# Reading an antibody interface with a YolD-like protein

The target is a YolD-like protein, or possibly one domain of it: MARNQRLVTDLDFQEAVEKQAAVRVFKDDHMVDSNAVVLRYSEKTVVVQTRVSDLTYYDRETCEFFEMKK

Its site spans a helix bearing Asp10, Gln14, Val17 and Glu18, strands bearing Leu39, Arg40 and Tyr41, and adjoining loops.

The binder is an antibody Fv, numbered sequentially along each chain, and the first reference is its starting sequence: VH: QVQLQQSGPRLVRPSQTLSLTCAISGDSVTNTGYSWSWIRQSPSRGLEWLGRTYYRSSWKDDYAVSVKSRITVNPDTSRNQFTLQLNSVTPEDTALYYCARLNPYSIDEERYRSYWGQGTLVTVSS VL: QSALTQPASVSGSPGQSITISCTGTSSVNIGIYGASWYQQHPDKAPKVLLYENSLRFSGVSSRFSGSKSGNTASLTISGLQAEDQADYHCSSVDGSYKLVFGGGTKLTVL

This is the structural model for those sequences.
Amino acid sequence: MARNQRLVTDLDFQEAVEKQAAVRVFKDDHMVDSNAVVLRYSEKTVVVQTRVSDLTYYDRETCEFFEMKK
Amino acid sequence: QVQLQQSGPRLVRPSQTLSLTCAISGDSVTNTGYSWSWIRQSPSRGLEWLGRTYYRSSWKDDYAVSVKSRITVNPDTSRNQFTLQLNSVTPEDTALYYCARLNPYSIDEERYRSYWGQGTLVTVSS
Amino acid sequence: QSALTQPASVSGSPGQSITISCTGTSSVNIGIYGASWYQQHPDKAPKVLLYENSLRFSGVSSRFSGSKSGNTASLTISGLQAEDQADYHCSSVDGSYKLVFGGGTKLTVL
């Protein structure tokens, strides 16, 4: 499956939060989440919502985040 | 040393437009890391976020549902400030109004830190 | 009604611990969006104490702590002191990322 725009910078994540972007998350070249909504972020962490009551904290350094096409 | 300085009238008649200005020093209204908000406080309703303006690749706005039909928040890049315009006010709009720089979407302490203006008590009275 | 529910007032004696609760309504899911806590002394703007449920701002005493269980956040102040007498506001965002506040809690130190 083709990857779209990669989120890298603080601005990328800030905009993703504000537009409630859905992302695919990769760790070690394996997809670990899809349709995950970016909730908030820091220099080291990205927090995503994967289900109505489920959230996951991903290490920003070891994971890659790709915005899904609409 | 980010500082926000508010100005504007303290008395507004019902049905008129409430207009307040927030001048920014120590930062730019175009800083893409933040948003520029208006928040009001009354004894009966507590703190209420009213809306914000912010710059990313273009200017965006976002307003509380309760005031969306009456509110405009405008940036002024040449004066490094932003304004509140609240139309058709009633006595229910009597409150202490604050401007603020916020980023409630980050979990970095520095980004999450808020800066507030001094507050302007606005009375809406017939 | 406020989007977040707080008790209107709480009181305690110096040295005691108190806890202030903040519960999300149907439109505000603290379990997902997290909560922050602001302290406000008379005639002052609110000052943030905690964010992301339990992360304490630098310079805030370790007597202030926060937690979250389900859709309820809690602020605990241990070793209560006279200067802790203030209004306390919880805050979160709703599903459209609009900032929301609780109705506020007046803490009295007796």
């Amino acid at each position: 499956m083709a990857r779209n725009q990669r989120l890298v910078t603080d601005l990328d994540f800030q905009e993703a939060v504000e537009k409630q972007a859905a992302v695919r998350v990769f760790k070690d070249d394996h997809m670990v989440d899809s349709n995950a909504v970016v909730l908030r972020y820091s220099e080291k962490t990205v927090v995503v919502q994967t289900r109505v009551s489920d959230l996951t904290y991903y290490d920003r350094e070891t994971c890659e985040f790709f915005e899904m096409k609409k | 040393q980010v500082q926000l300085q508010q100005s504007g009238p303290r008395l507004v008649r019902p049905s008129q437009t409430l207009s307040l200005t927030c001048a920014i020093s120590g930062d730019s209204v175009t800083n893409t890391g933040y948003s520029w908000s208006w928040i009001r406080q009354s004894p009966s309703r507590g703190l209420e976020w009213l809306g914000r303006t912010y710059y990313r690749s273009s200017w965006k706005d976002d307003y509380a549902v309760s005031v969306k039909s009456r509110i405009t928040v405008n940036p002024d890049t040449s004066r490094n400030q932003f304004t509140l315009q609240l139309n058709s006010v009633t006595p229910e709009d009597t409150a202490l109004y604050y401007c603020a720089r916020l980023n409630p979407y980050s979990i970095d302490e520095e980004r999450y830190r808020s800066y507030w203006g001094q507050g302007t008590l606005v009375t809406v009275s017939s | 009604q406020s989007a977040l529910t707080q008790p209107a007032s709480v009181s305690g004696s110096p040295g005691q611990s108190i806890t202030i609760s903040c519960t999300g309504t149907s439109s505000v899911n603290i379990g997902i969006y997290g909560a922050s806590w602001y302290q406000q002394h008379p005639d002052k703007a609110p000052k943030v104490l905690l964010y992301e449920n339990s992360l304490r701002f630098s310079g805030v005493s370790s007597r202030f702590s926060g937690s979250k269980s389900g859709n309820t956040a809690s602020l605990t102040i241990s070793g209560l002191q006279a200067e802790d007498q203030a209004d306390y506001h919880c805050s979160s965002v709703d599903g459209s990322y609009k900032l929301v506040f609780g109705g506020g809690t007046k803490l009295t130190v007796l």

All structures and outcomes here come from prediction, not measurement. Each mutant is built on the reference, the best design so far, and compared with it.

## Mutant 1

Would I regret ordering heavy-chain S106M and D108S with light-chain I32E? Probably; predicted binding gets far worse.

In the reference, heavy-chain Ser106 and Asp108 hydrogen-bond to the target backbone at Tyr41 and Glu43, while light-chain Ile32 rests against target Leu39 and Leu55. The mutant cannot be placed reliably. Lost hydrogen bonds or a charge on that hydrophobic patch could be responsible.

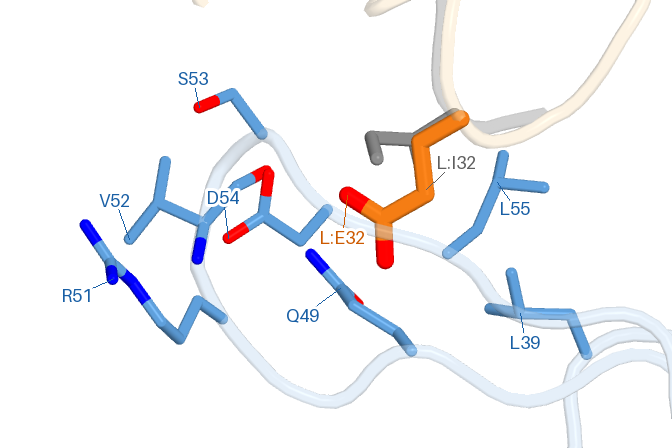
Light-chain I32E is overlaid on the reference pose near target Leu39, Gln49 and Leu55, with the old side chain gray, the new orange and the target blue. Only one of the repeated predictions is pictured each time, with dashes for its possible hydrogen bonds; the text follows the consensus of the predictions, so the two can differ.

## Mutant 2

What impact does heavy-chain Y105D have on binding strength? Computed strength drops sharply.

Tyr105, in CDR-H3, lies against target Val17. No dependable structure emerges for the mutant, but a small, charged aspartate is presumably poor cover for a nonpolar side chain.

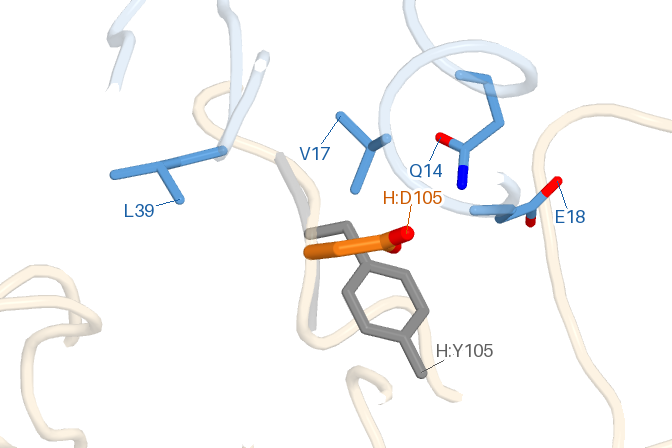
Heavy-chain Y105D is overlaid on the reference pose beside target Gln14, Val17 and Glu18.

## Mutant 3

Do heavy-chain G33T and D108N with light-chain G34D improve binding, or are they a liability? They are a large predicted liability.

The heavy-chain and light-chain glycines graze target Gln14 and Arg40 respectively, and heavy-chain Asp108 bonds to the target backbone. With the new arrangement uncertain, no single mutation can be blamed.

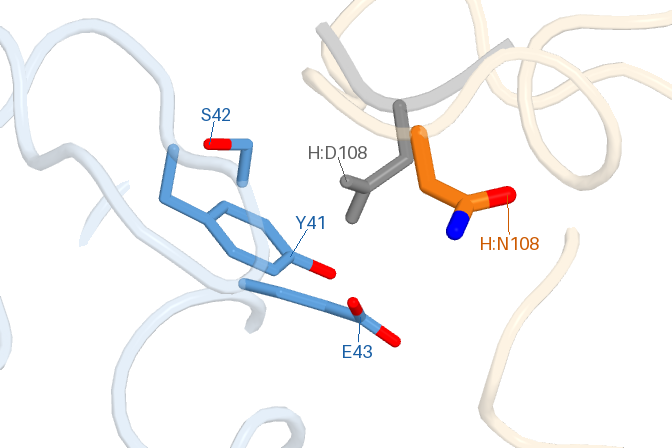
Heavy-chain D108N is overlaid on the reference pose near target Tyr41, Ser42 and Glu43.

## Mutant 4

If heavy-chain D108K were the only difference from the reference, would binding remain the same? No, it is predicted to fall steeply.

Asp108 sits near the like-charged target Glu43, so lysine might look attractive. Yet the aspartate also hydrogen-bonds to that residue's backbone, and lysine cannot act as an acceptor. The mutant's contacts are unresolved, but the bond plausibly outweighs the repulsion.

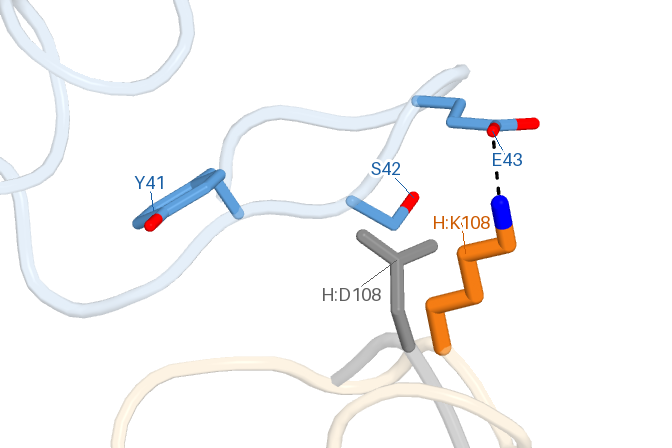
Heavy-chain D108K appears with target Tyr41, Ser42 and Glu43.

## Mutant 5

What is the net effect of giving the reference heavy-chain N103K? A large net loss in modelled binding.

Asn103, in CDR-H3, hydrogen-bonds to Gln14 on the target helix. The mutant has no trustworthy placement; a long, charged lysine probably cannot reproduce the compact amide's geometry.

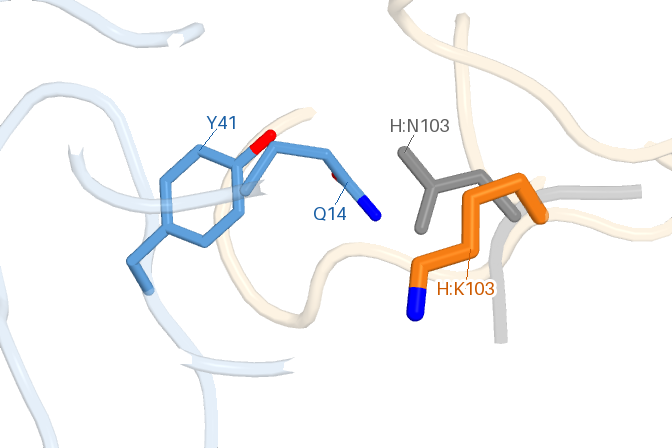
Heavy-chain N103K is overlaid on the reference pose by target Gln14 and Tyr41.

## Mutant 6

How does the mutant with light-chain I32L, Y33F and Y97G fare against the target? It is predicted to fare worse than the reference.

All three original residues touch target Leu39, and Tyr97 also reaches target Val17 and Gln20. The new contacts are uncertain. Deleting a ring and altering its neighbors may loosen this cluster.

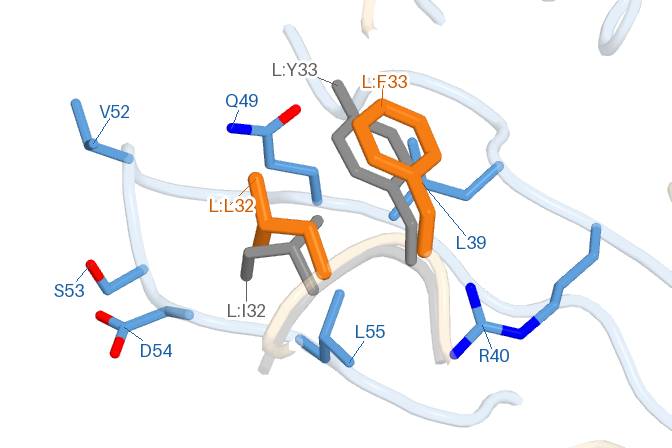
Light-chain I32L and Y33F appear with target Leu39, Arg40 and Leu55.

## Mutant 7

Is heavy-chain D108M something I'd regret ordering? Probably; computed binding gets worse.

Methionine removes the like-charge pairing with target Glu43 but is a poor substitute in the hydrogen bond to its backbone. Although no reliable complex results, this suggests that lysine's positive charge is not the whole problem in mutant 4.

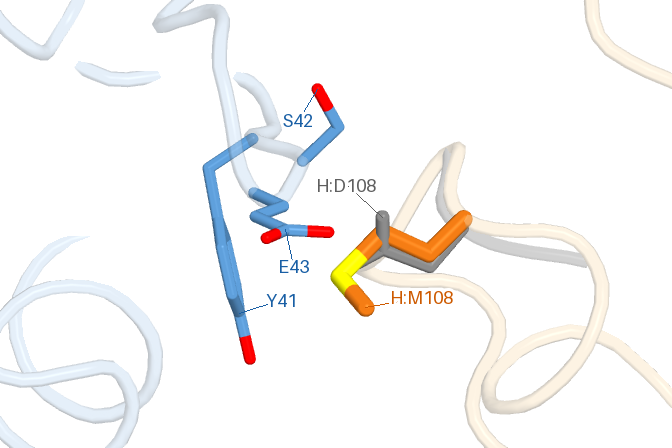
Heavy-chain D108M is shown beside target Tyr41, Ser42 and Glu43.

## Mutant 8

How do heavy-chain T32L and E109P affect binding strength? Predicted strength is essentially unaffected, so the reference stays.

Thr32 only brushes target Leu11 and Gln14, while Glu109 and both replacements make no steady contact. Contacts along the target helix shift, and heavy-chain Asn103 loses its bond to Gln14, so losing that bond may not fully explain mutant 5.

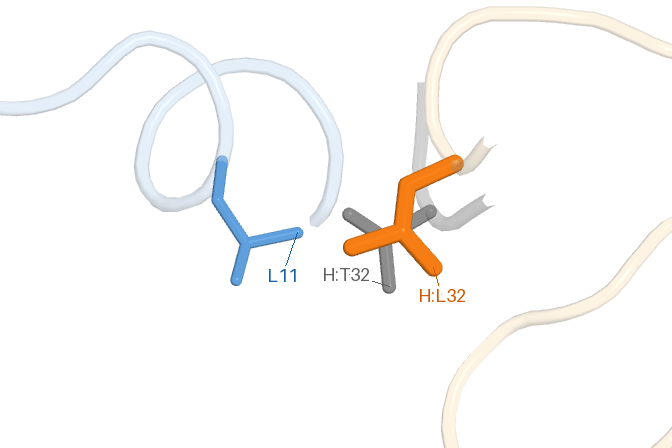
Heavy-chain T32L is shown with target Leu11.

## Mutant 9

Are heavy-chain D108L and R111H with light-chain G95N an improvement or a liability? They are a predicted liability.

They put at risk Asp108's bond to the target backbone, Arg111's salt bridge with target Asp10 and Gly95's backbone bond to target Gln20. The mutant's position is unclear, though the loss fits the other replacements of Asp108.

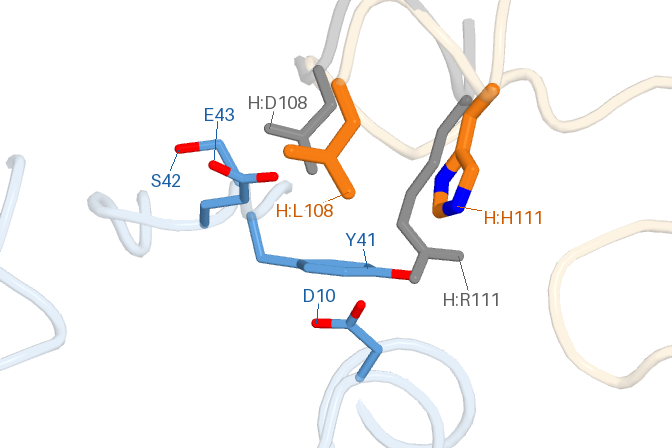
Heavy-chain D108L and R111H appear with target Asp10, Tyr41 and Glu43.

## Mutant 10

With heavy-chain I107F as the only difference, would binding stay the same? No, it is predicted to increase greatly, and this mutant becomes the reference.

Ile107 contacts target Arg40 and Ser42 and pairs backbone to backbone with Tyr41. Phenylalanine keeps all this and adds packing against target Tyr41, Thr45 and Val47. Some contacts elsewhere shift, but the likeliest explanation is that the broad ring covers the strands more fully.

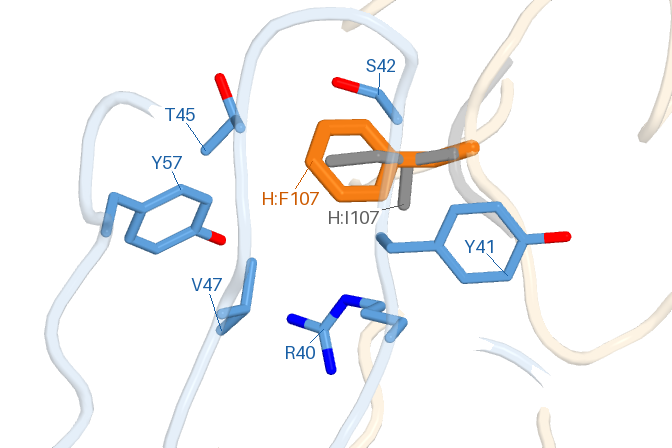
Heavy-chain I107F is shown among target Arg40, Tyr41, Ser42, Thr45 and Val47.

## Mutant 11

What is the net effect of heavy-chain F107L with light-chain G95T? A large net loss in computed binding.

Leu107 retains the backbone pairing but no longer reaches target Val47, while Thr95 preserves the bond to target Gln20. The missing ring is the likelier cause, though neither mutation is tested alone.

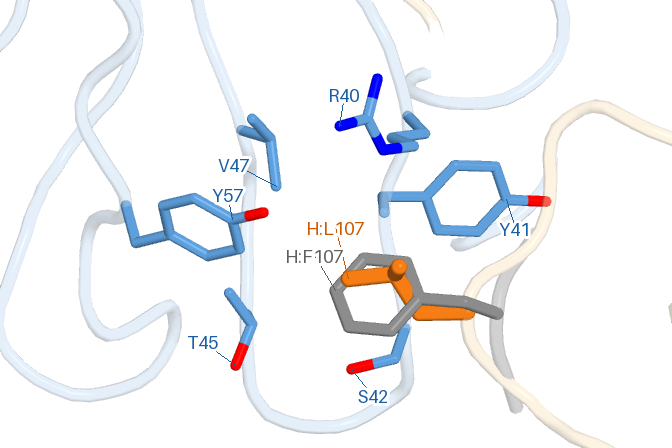
Heavy-chain F107L is shown among target Arg40, Tyr41, Thr45 and Val47.

## Mutant 12

How does the heavy-chain G33L and R111I mutant compare with the reference? It is predicted to fare better and becomes the new reference.

Where Gly33 grazes target Gln14, Leu33 hydrogen-bonds to it through its own backbone. Ile111 gives up arginine's salt bridge with target Asp10 and most of its contact with Tyr41. A better-seated CDR-H1 may compensate, but the two effects cannot be separated.

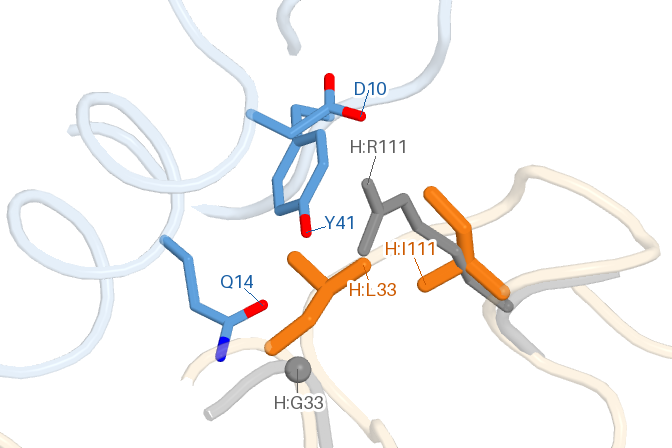
Heavy-chain R111I and G33L appear with target Asp10, Gln14 and Tyr41.

## Mutant 13

Would I regret ordering heavy-chain Y54W and I111K with light-chain G34A? No, predicted binding improves, and all three carry into the reference.

Tyr54, in CDR-H2, hardly reaches target Glu18, whereas tryptophan lies against it and forms a hydrogen bond. Lys111 restores the salt bridge with target Asp10 and the packing against Tyr41. Ala34, like glycine, only skims target Arg40. Either heavy-chain mutation could underlie the gain.

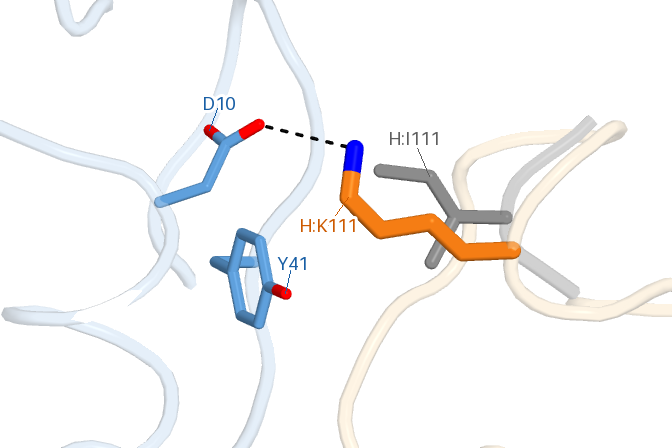
Heavy-chain I111K is shown beside target Asp10 and Tyr41.

## Mutant 14

What impact does light-chain A34G have on binding strength? Modelled strength is about the same, and alanine stays.

Both residues make only glancing contact with target Arg40. This reversal suggests that the previous gain comes from one or both heavy-chain mutations.

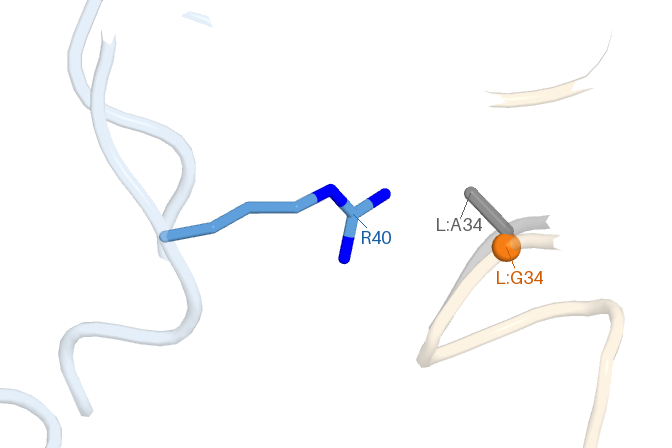
Light-chain A34G is shown beside target Arg40.

## Mutant 15

Does light-chain I32V improve binding, or is it a liability? Neither; it is predicted to be roughly neutral, and isoleucine stays.

Valine loses contact with target Ser53 and Leu55 but keeps the packing against Leu39 and the backbone bond to Arg40. The outer contacts therefore seem dispensable.

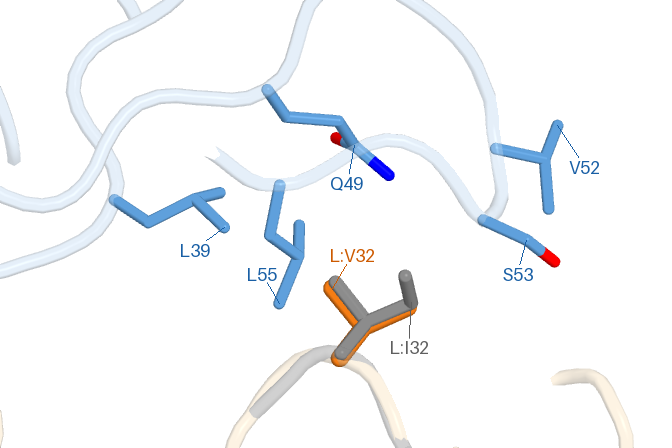
Light-chain I32V appears with target Leu39, Ser53 and Leu55.

## Mutant 16

If heavy-chain L33I and light-chain I32D were the only differences, would binding remain the same? No, it is expected to decrease greatly.

Leu33 bonds through its backbone to target Gln14, and Ile32 covers target Leu39 and Leu55. The mutant cannot be positioned with confidence. As in mutant 1, an acid facing leucines is suspect, although isoleucine's branching could also disturb CDR-H1.

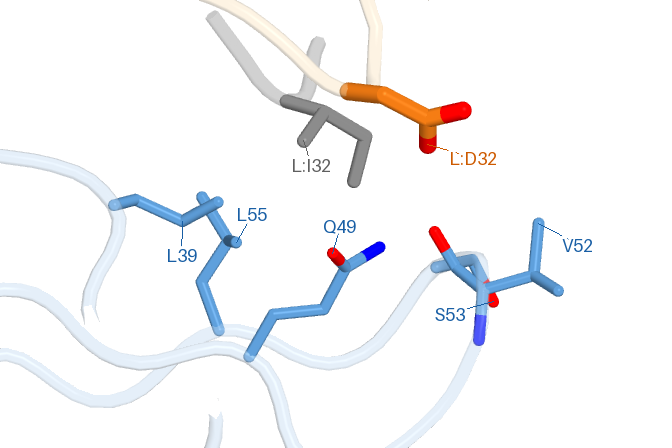
Light-chain I32D is overlaid on the reference pose near target Leu39, Ser53 and Leu55.

## Mutant 17

What is the net effect of heavy-chain Y105Q and F107L with light-chain I32M? A large net loss in predicted binding.

Gln105 hydrogen-bonds to target Gln14 and still touches Val17, but lacks tyrosine's packing against Gln14 and Glu18. Leu107 loses target Thr45 and Val47, while Met32 keeps isoleucine's contacts and adds target Gln49. Backbone pairing survives, which points to the lost rings without proving either responsible.

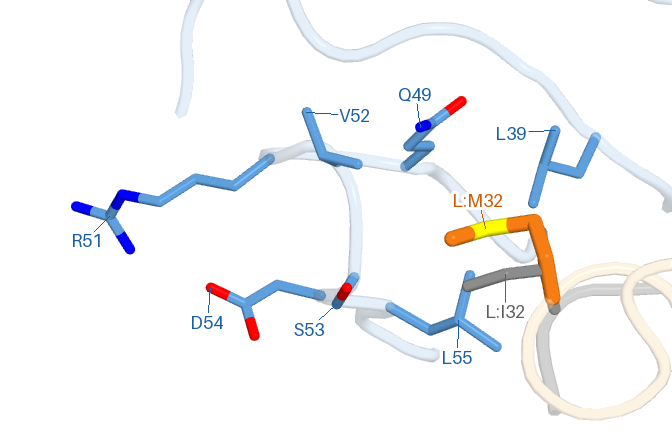
Light-chain I32M appears with target Leu39, Gln49, Ser53 and Leu55.

## Mutant 18

How does light-chain E52D fare compared with the reference? About equally in the prediction, so glutamate stays.

Glu52, in CDR-L2, lies against target Arg40, forms a salt bridge with it and hydrogen-bonds to target Tyr57. The shorter aspartate keeps only the salt bridge, which appears to be enough.

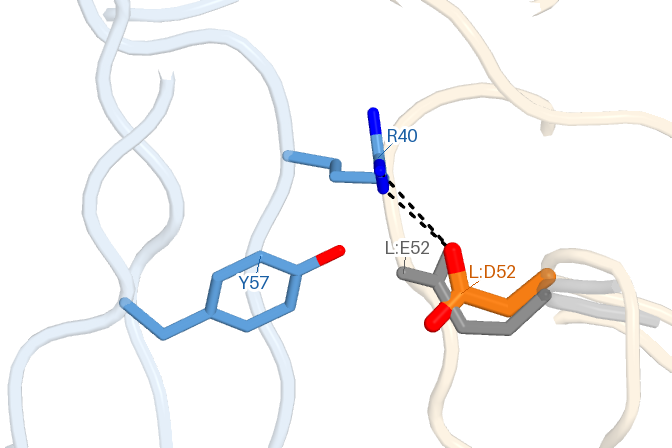
Light-chain E52D is shown with target Arg40 and Tyr57.

## What the target wants

The best design overall is mutant 13: VH: QVQLQQSGPRLVRPSQTLSLTCAISGDSVTNTLYSWSWIRQSPSRGLEWLGRTWYRSSWKDDYAVSVKSRITVNPDTSRNQFTLQLNSVTPEDTALYYCARLNPYSFDEEKYRSYWGQGTLVTVSS VL: QSALTQPASVSGSPGQSITISCTGTSSVNIGIYAASWYQQHPDKAPKVLLYENSLRFSGVSSRFSGSKSGNTASLTISGLQAEDQADYHCSSVDGSYKLVFGGGTKLTVL

It differs from the start by heavy-chain G33L, Y54W, I107F and R111K and light-chain G34A. Its predicted binding is far better, and its interface is modelled with confidence.

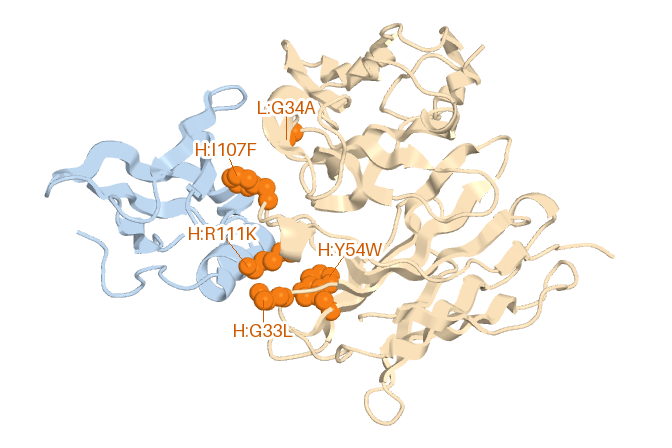
The final complex shows the target in pale blue, the binder in pale orange and side chains that differ from the start as orange spheres.

The predictions favor a CDR-H3 that pairs with the backbone of target Tyr41 and presents aromatic rings on either side: heavy-chain Tyr105 toward the helix and Phe107 across the strands. Short polar side chains complete the loop, with heavy-chain Asn103 facing target Gln14, and Ser106 and Asp108 bonding to the target backbone.

Around this core, the favored design sets heavy-chain Leu33, Trp54 and Lys111 against target Gln14, Glu18 and Asp10 respectively, though none is tested alone. Light-chain position 32 suits isoleucine or valine against target Leu39, and position 52 accepts either acid opposite target Arg40.

The predictions argue against removing either of those CDR-H3 rings, putting lysine at heavy-chain position 103, or replacing heavy-chain Asp108 merely because a like charge is nearby. More tentatively, they also disfavor an acid at light-chain position 32.